The target is shikimate kinase from the PVC group, or possibly one domain of it: MSPCSLHIVTGGAGVGKSTFAKSLAVKHSAALLDSDTVTEPVVRAGLIGAGMSPEDRDSPDYKRLFRDAVYECLFQTAADNLSHVSVVIVGPFTRELTDPEWPQKLQTRFGIEPVIWYLTCDNEVRRQRIENRGNPRDQAKLIDWDQHVREAPVTKPAFQVNRIDTGS

The starting design is a 63-residue minibinder: QFLSAETFQLIIDAYEAFNEAKAGGDDDDEDFEEIERLIQLAMKGDAAAREELLELLRRYRSQ

The two are predicted to dock like this:
Amino acid sequence: MSPCSLHIVTGGAGVGKSTFAKSLAVKHSAALLDSDTVTEPVVRAGLIGAGMSPEDRDSPDYKRLFRDAVYECLFQTAADNLSHVSVVIVGPFTRELTDPEWPQKLQTRFGIEPVIWYLTCDNEVRRQRIENRGNPRDQAKLIDWDQHVREAPVTKPAFQVNRIDTGS
Amino acid sequence: QFLSAETFQLIIDAYEAFNEAKAGGDDDDEDFEEIERLIQLAMKGDAAAREELLELLRRYRSQ
């Protein structure tokens, strides 16, 4: 068994990914690489430089310019550290969850079979959590909640995951 | 706030113990469904489910 482990904590906005990932990182003495925090100063600066809202996380332009780069920064950081520290990566990974080859791609890249945690909760529960957080990045979701739900449907992972329902 | 760190730790332990046992265990699919069911009940605050998870962990760890 490898002395270092790789964990991916996934799920939609407001399902509790960060809270769960902190508990997981404590258990494994792992580095916590959260897509909502690690790259944020660079992403905000890049958005401003591109004439975009620094709070944009949902537009097609944000996704085209930053989403893959954000994930790649987390993956490169993980690759540099897995030889000597376990890693927990946190992000929605909505597209990746539907790719049945994704676990194998991760294993090929990192040399470690990843443990994938998939968090869900009821849409009304996660709406309330998002609203209570008051994060400016989430305002677009709250303004048109029905569209957000349609664009981020409940994902059915294409492979076995550790499922956690954090509220129904 | 919905869950304590203690509850998350129990859930993590249960999945990891099951995944280790899966390599050599019998009836793994039925055991996985039972552990997943107990996890969901414990997440909702079911004390009996929490006690069953703790008992299963003690059994796995004594093996």
């Amino acid at each position: 068994m490898s002395p270092c482990s790789l964990h991916i904590v996934t799920g939609g906005a407001g399902v509790g990914k960060s809270t769960f990932a902190k508990s997981l990182a404590v258990k494994h003495s792992a580095a916590l690489l959260d897509s909502d925090t690690v790259t944020e100063p660079v992403v905000r600066a890049g958005l401003i430089g591109a004439g975009m809202s620094p709070e944009d996380r949902d537009s097609p332009d944000y996704k085209r310019l930053f989403r893959d780069a954000v994930y790649e920064c987390l993956f490169q950081t993980a690759a540099d550290n897995l030889s000597h520290v376990s890693v927990v990566i946190v992000g929605p990974f909505t597209r990746e969850l539907t790719d049945p080859e994704w676990p194998q791609k991760l294993q090929t890249r990192f040399g470690i079979e990843p443990v994938i945690w998939y968090l869900t909760c009821d849409n009304e529960v996660r709406r309330q959590r998002i609203e209570n957080r008051g994060n400016p990045r989430d305002q677009a979701k709250l303004i048109d909640w029905d569209q957000h739900v349609r664009e981020a449907p409940v994902t059915k992972p294409a492979f076995q995951v550790n499922r956690i329902d954090t509220g129904s | 706030q919905f869950l304590s760190a203690e509850t998350f730790q129990l859930i993590i332990d249960a999945y990891e113990a099951f995944n280790e046992a899966k390599a050599g265990g019998d009836d793994d699919d039925e055991d996985f469904e039972e552990i997943e069911r107990l996890i969901q009940l414990a997440m909702k605050g079911d004390a009996a489910a929490r006690e069953e998870l703790l008992e299963l962990l003690r059994r796995y760890r004594s093996q």

The site combines a helical stretch of the target, bearing T19, F20, S23, L24, K27 and H28, with strands carrying W117 and N162 to D165, and the loop at T166. All structures and binding effects described here come from computation, and none has been measured.

The binder's first helix lays F8 against target T19 and F20, I11 against I164, and I12 among F20, S23, L24, K27 and W117. Binder D13 and E16 form salt bridges with target K27, and E16 hydrogen-bonds to H28. Binder Y15 rests on target W117 and N162 and hydrogen-bonds to the R163 backbone. From the second helix, Q40 bonds to that backbone too, while M43 lies against target I164 and T166. This design serves as the current lead until a variant outranks it.

The first variant combines E36D and K44R, and it ranks lower. In the binder's second helix, E36 only grazes target R163, and K44 grazes S168. Both changes preserve charge, yet the variant cannot be placed reliably on the target, and these marginal contacts do not explain why.

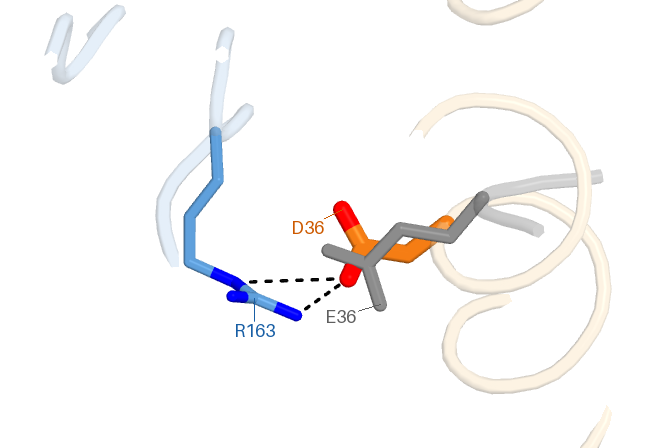
E36D near target R163, with the old side chain in gray, the new one in orange and target residues in blue. Dashes in these pictures mark polar contacts in a single prediction; the text counts only contacts that most of the models share.

Pairing E16V with E36D is predicted to diminish binding sharply. Again no dependable bound structure emerges. Valine cannot supply the salt bridge to target K27 or the hydrogen bond to H28, a plausible cost, although E36D may share the responsibility.

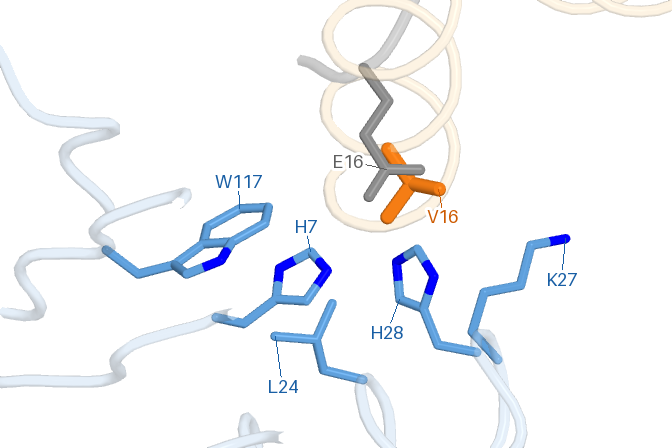
E16V beside target L24, K27, H28 and W117.

With F8L and M43A, computed binding goes up. Binder L8 keeps the contacts with target T19 and F20 and adds S23, while A43 only brushes the I164 to T166 stretch. Elsewhere, binder F2 settles against target G16 and T19, and Q9 hydrogen-bonds to the S23 backbone. Smaller side chains may let the binder seat better, though neither change can be credited separately. This variant becomes the current lead.

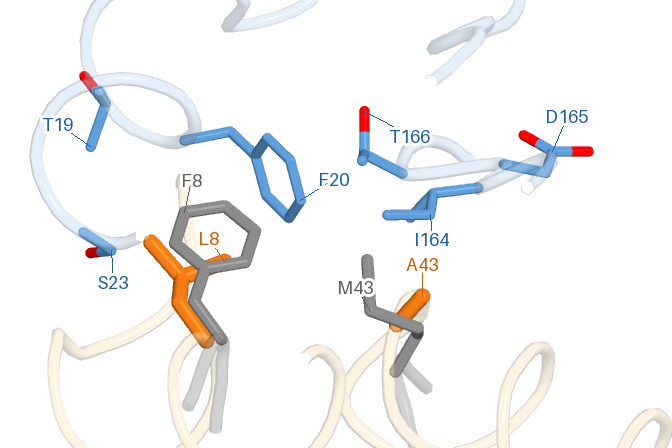
F8L and M43A with target T19, F20, S23 and I164 to T166.

Adding Q1S and K44R is predicted to boost binding, and both are carried forward. The binder's first residue skims target R129 before and after. In the current lead, K44 already forms a salt bridge with target D165; arginine keeps it and reaches G167, while binder F2 gains target F20. Arginine's broad charged group suits a carboxylate partner, but its contribution is not separated from that of Q1S.

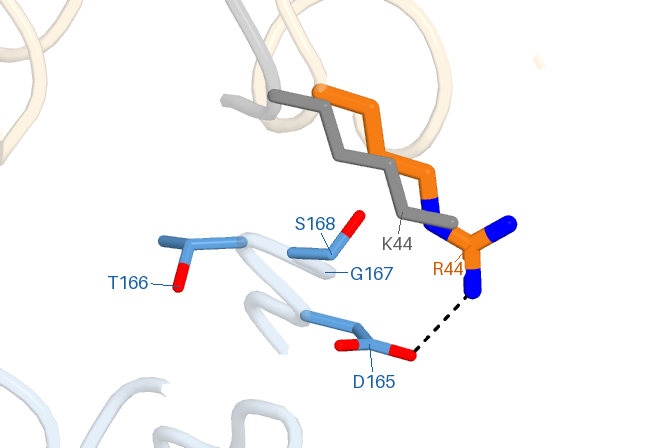
K44R beside target D165, T166, G167 and S168.

Q40Y ranks lower than the current lead. The binder's glutamine hydrogen-bonds to the target backbone at R163 and D165, whereas tyrosine merely leans on D165. Binder L8 and I12 also lose target S23, and new contacts elsewhere do not compensate. An amide, able to both donate and accept hydrogen bonds, appears better suited to this exposed backbone.

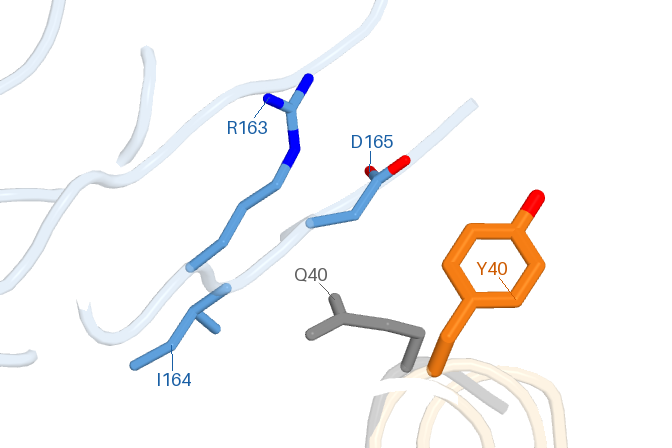
Q40Y against target R163, I164 and D165.

K22R leaves predicted binding essentially unchanged. Neither side chain at this first-helix position touches the target consistently, so a swap that preserves charge has little to alter. Lysine is retained.

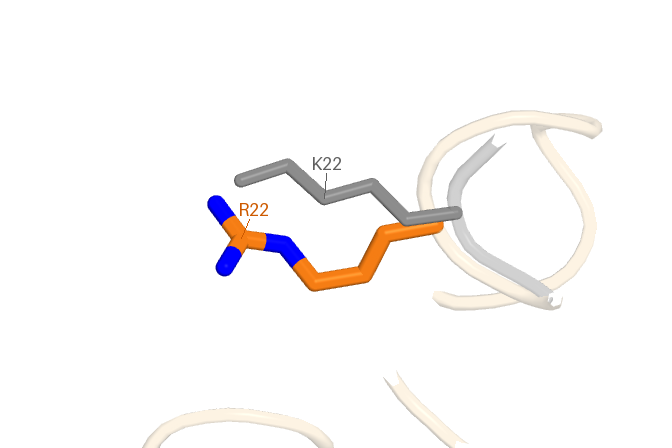
K22R, with no target residue near enough to be drawn.

For I11V with A43F, predicted binding is greatly reduced. Binder V11 still meets target I164, and the new F43 presses on the same residue, while F2 loses target F20. The ring may crowd the second helix against the target, or the shorter valine may fill its space less well.

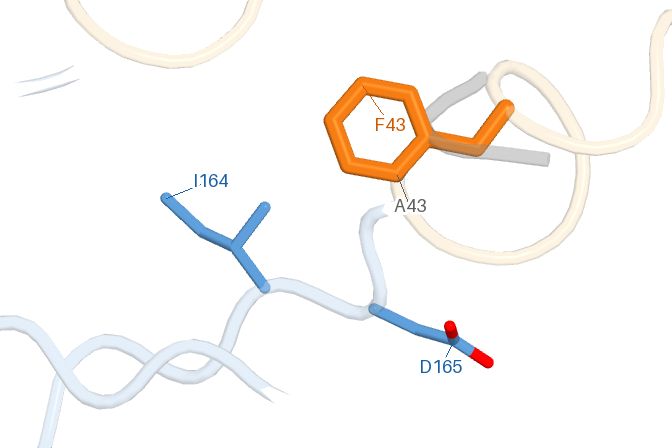
A43F next to target I164 and D165.

F2H is predicted to be harmful. From the binder's N-terminal loop, F2 nestles among target G16, T19, F20, R129 and T166, whereas histidine holds no lasting contact. Binder K22 gains a hydrogen bond to target Q160, without making up the loss. This niche seems to favor a large, nonpolar ring.

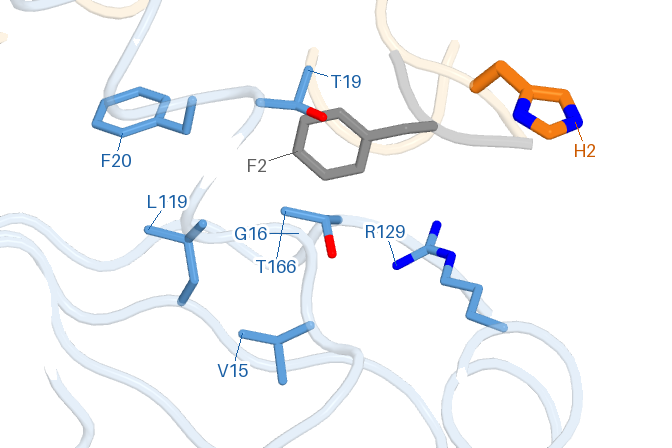
F2H among target G16, T19, F20, L119, R129 and T166.

Computed binding falls steeply with I12W and A43H. The variant has no trustworthy placement, so its contacts cannot be read. Binder I12 is closely surrounded by target F20, S23, L24, K27 and W117, and tryptophan may simply not fit, although histidine adds bulk at position 43 as well.

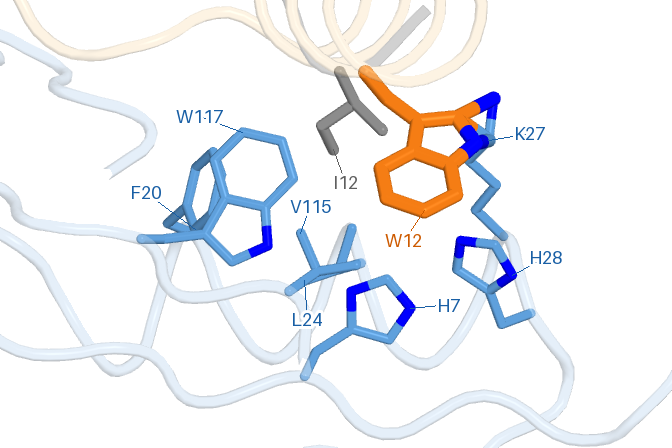
I12W facing target F20, L24, K27, H28 and W117.

The combination of F2Y and E16N ranks lower. Of the target residues around binder F2, tyrosine keeps only T166, perhaps because its hydroxyl is hard to accommodate. The shorter, neutral N16 loses the links to target K27 and H28. Either loss could outweigh a new salt bridge between binder E36 and target R163.

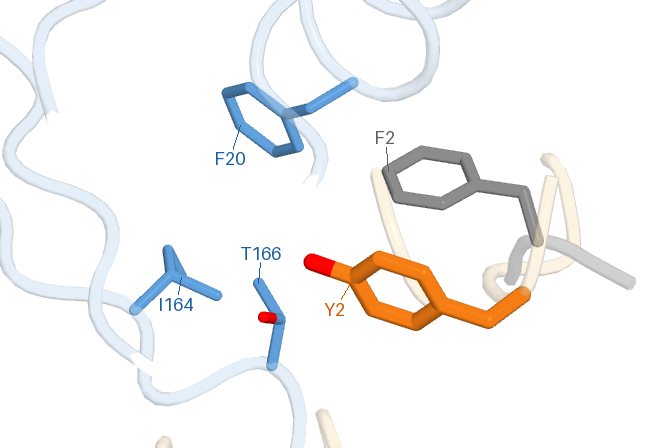
F2Y near target F20, I164 and T166, with the old binder laid onto the new pose.

F2H together with I12L is predicted to diminish binding severely. Histidine again fails to hold the target. Binder L12 retains target L24, K27 and W117 but gives up F20 and S23, and binder E16 loses its bond to H28. The drop exceeds that for F2H alone, suggesting that isoleucine's branching pattern matters here as well as its hydrophobicity.

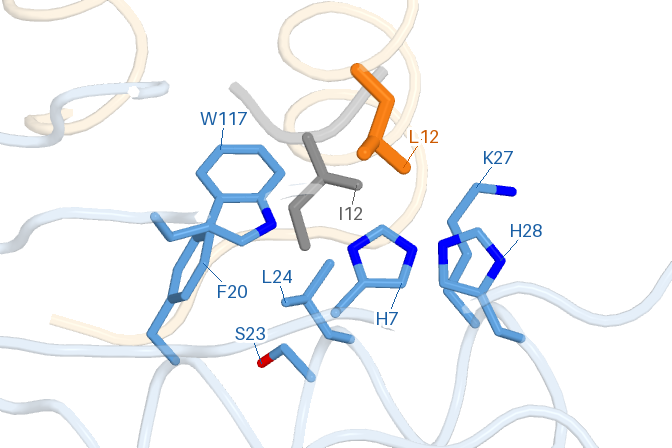
I12L among target F20, S23, L24, K27 and W117.

With I12V and E16H, computed binding goes down. The smaller valine reaches only target K27 and W117, and histidine replaces none of the glutamate's interactions. The binder shifts, so that D13 loses its salt bridge to target K27 and F2 leaves G16. Binder L3, L8 and Q9 find new contacts, but these evidently fall short.

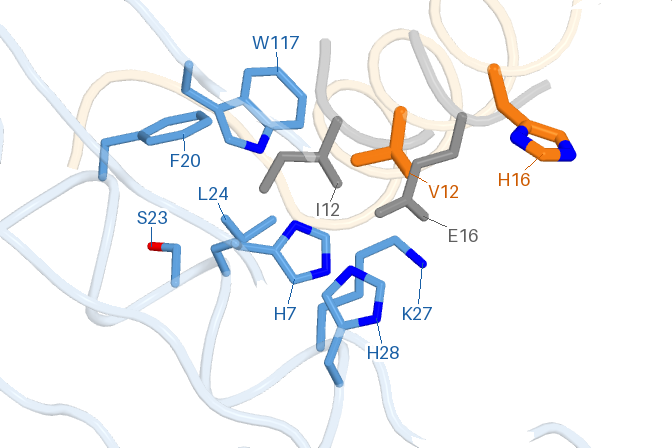
I12V and E16H with target F20, S23, L24, K27, H28 and W117.

E36D on its own is predicted to be harmful. The aspartate actually forms a salt bridge with target R163, which glutamate hardly reaches, but binder F2 loses target F20. The contacts offer no clear explanation, though aspartate's weaker preference for helices may contribute. Every variant carrying E36D has ranked lower, so an added salt bridge is no guarantee of improvement.

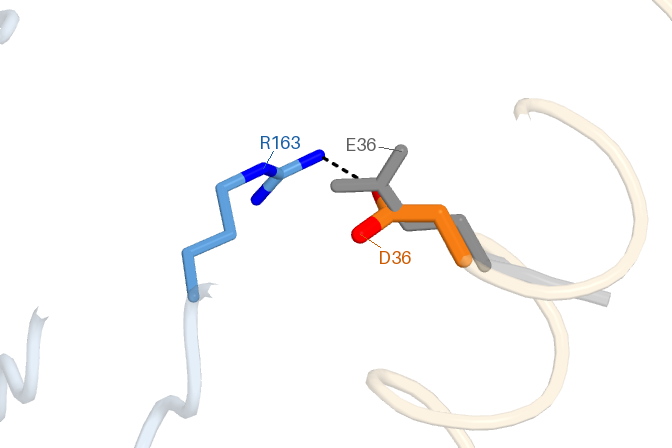
E36D beside target R163.

Predicted binding is reduced by Q9L with Y15F. Leucine lies against target S23 and K27, which the glutamine only brushes. Binder F15 stays on target W117 and N162 and meets I164, but without a hydroxyl it loses the hydrogen bond to the R163 backbone. Binder I11 also loses target I164, and F2 loses F20. The missing bond is a plausible cause, though it is not tested alone.

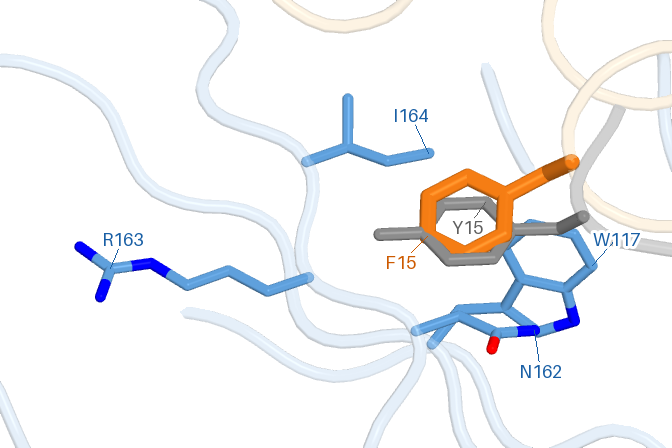
Y15F against target W117, N162, R163 and I164.

A variant carrying Q9Y and A43H ranks far lower. Both new side chains engage the target: Y9 lies on S23 and K27, while H43 hydrogen-bonds to the D165 backbone and touches T166. Meanwhile binder F2 loses target F20 and I12 loses S23. Bulk at the rim may come at the expense of central packing.

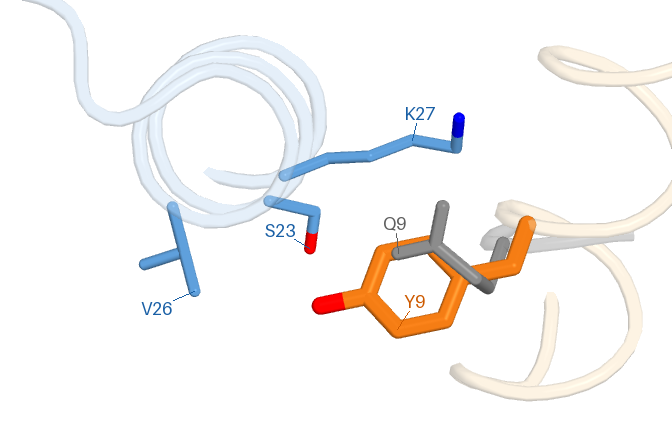
Q9Y near target S23, V26 and K27.

L8I is predicted to be helpful, and the variant becomes the current lead. Isoleucine keeps target F20 and S23 but releases T19, while binder F2 trades target T166 for the more hydrophobic L119. Moving the side chain's branch nearer the backbone may let the F2 ring seat more favorably.

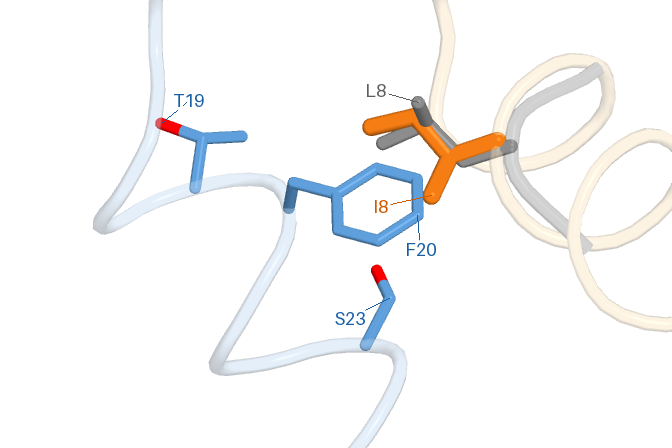
L8I against target T19, F20 and S23.

E16H with R44Y sends computed binding down sharply. Binder H16 only grazes target H28 and has no salt bridge to K27, while Y44 offers target D165 a hydrogen bond in place of a charge pair. Binder F2 also loses target F20 and L119. Removing complementary charges from both helices probably accounts for much of the decline.

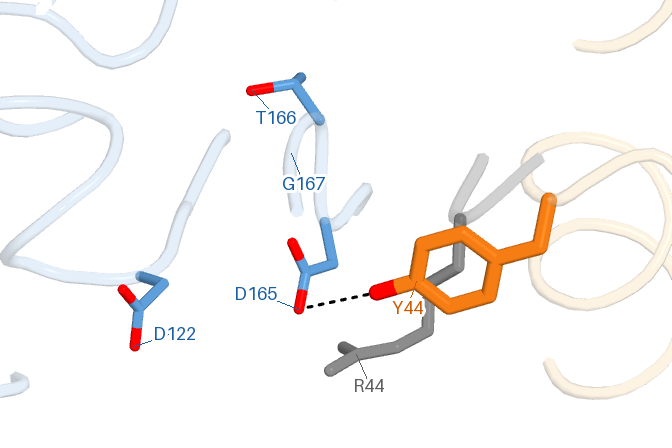
R44Y near target D122, D165, T166 and G167.

L3Y is predicted to diminish binding. The leucine, in the binder's N-terminal loop, rests on target T166, whereas tyrosine finds no stable partner. Neighboring F2 regains target T166 but loses G16 and R129, suggesting that L3 helps to position the loop.

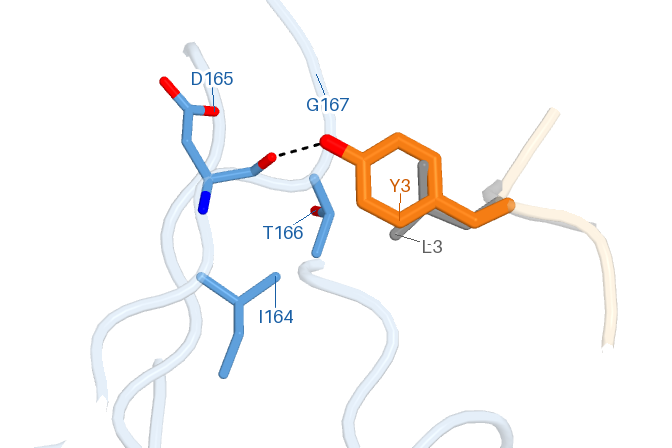
L3Y beside target I164, D165, T166 and G167.

F2G combined with Y15F ranks much lower. Glycine vacates the niche formed by target G16, T19, F20 and L119, and only skims R129, while binder L3 comes away from T166. F15 again lacks the bond to the target's R163 backbone. Both losses probably matter, in unknown proportion.

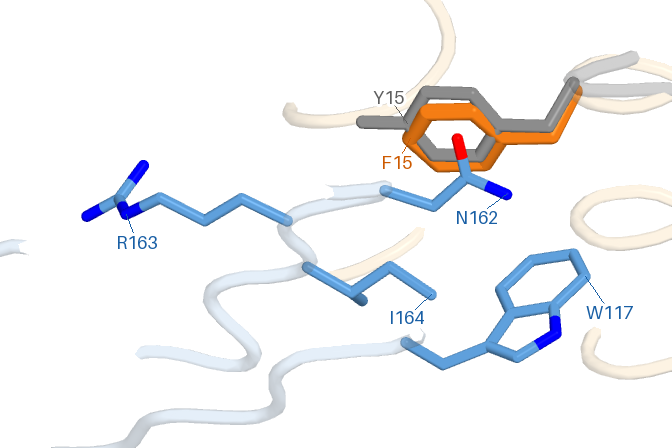
Y15F with target W117, N162, R163 and I164.

The best design overall is the L8I variant, which differs from the start by Q1S, F8I, M43A and K44R. Its predicted binding is greatly improved over the start, and its interface is modelled with confidence.

Its sequence is: SFLSAETIQLIIDAYEAFNEAKAGGDDDDEDFEEIERLIQLAARGDAAAREELLELLRRYRSQ

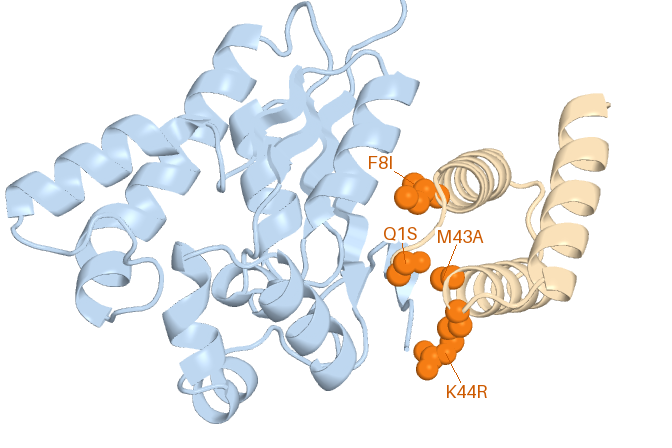
The final complex, with the target in pale blue, the binder in pale orange and the side chains that differ from the start as orange spheres.

Against this target, the predictions favor closely fitted nonpolar side chains on the binder's N-terminal loop and first helix. These are phenylalanine at position 2, between target G16, T19, F20, L119 and R129; leucine at 3, on T166; isoleucine at 8, on F20 and S23; and isoleucine at 12, spanning F20, L24 and W117. Binder I11 covers target I164, and a small residue at 43 appears to suit the approach to T166.

Around this core, the favored polar groups are matched to specific partners. Binder D13 and E16 pair with target K27, E16 also bonds to H28, and R44 pairs with D165. Binder Y15 and Q40 hydrogen-bond to the target's strand backbone, and N19 to N162. The evidence is most direct at binder positions 2, 3, 8, 36 and 40, where single changes alter the ranking, while the preferences at 11, 12, 15, 16, 43 and 44 rest on paired changes.

The predictions disfavor a more polar ring or glycine at position 2, tyrosine at 3 or 40, and aspartate at 36. Less directly, they argue against reshaping I12, removing the Y15 hydroxyl or the charges at 16 and 44, and adding bulk at 9 or 43. New contacts at the rim are seldom predicted to help when the central hydrophobic fit loosens with them.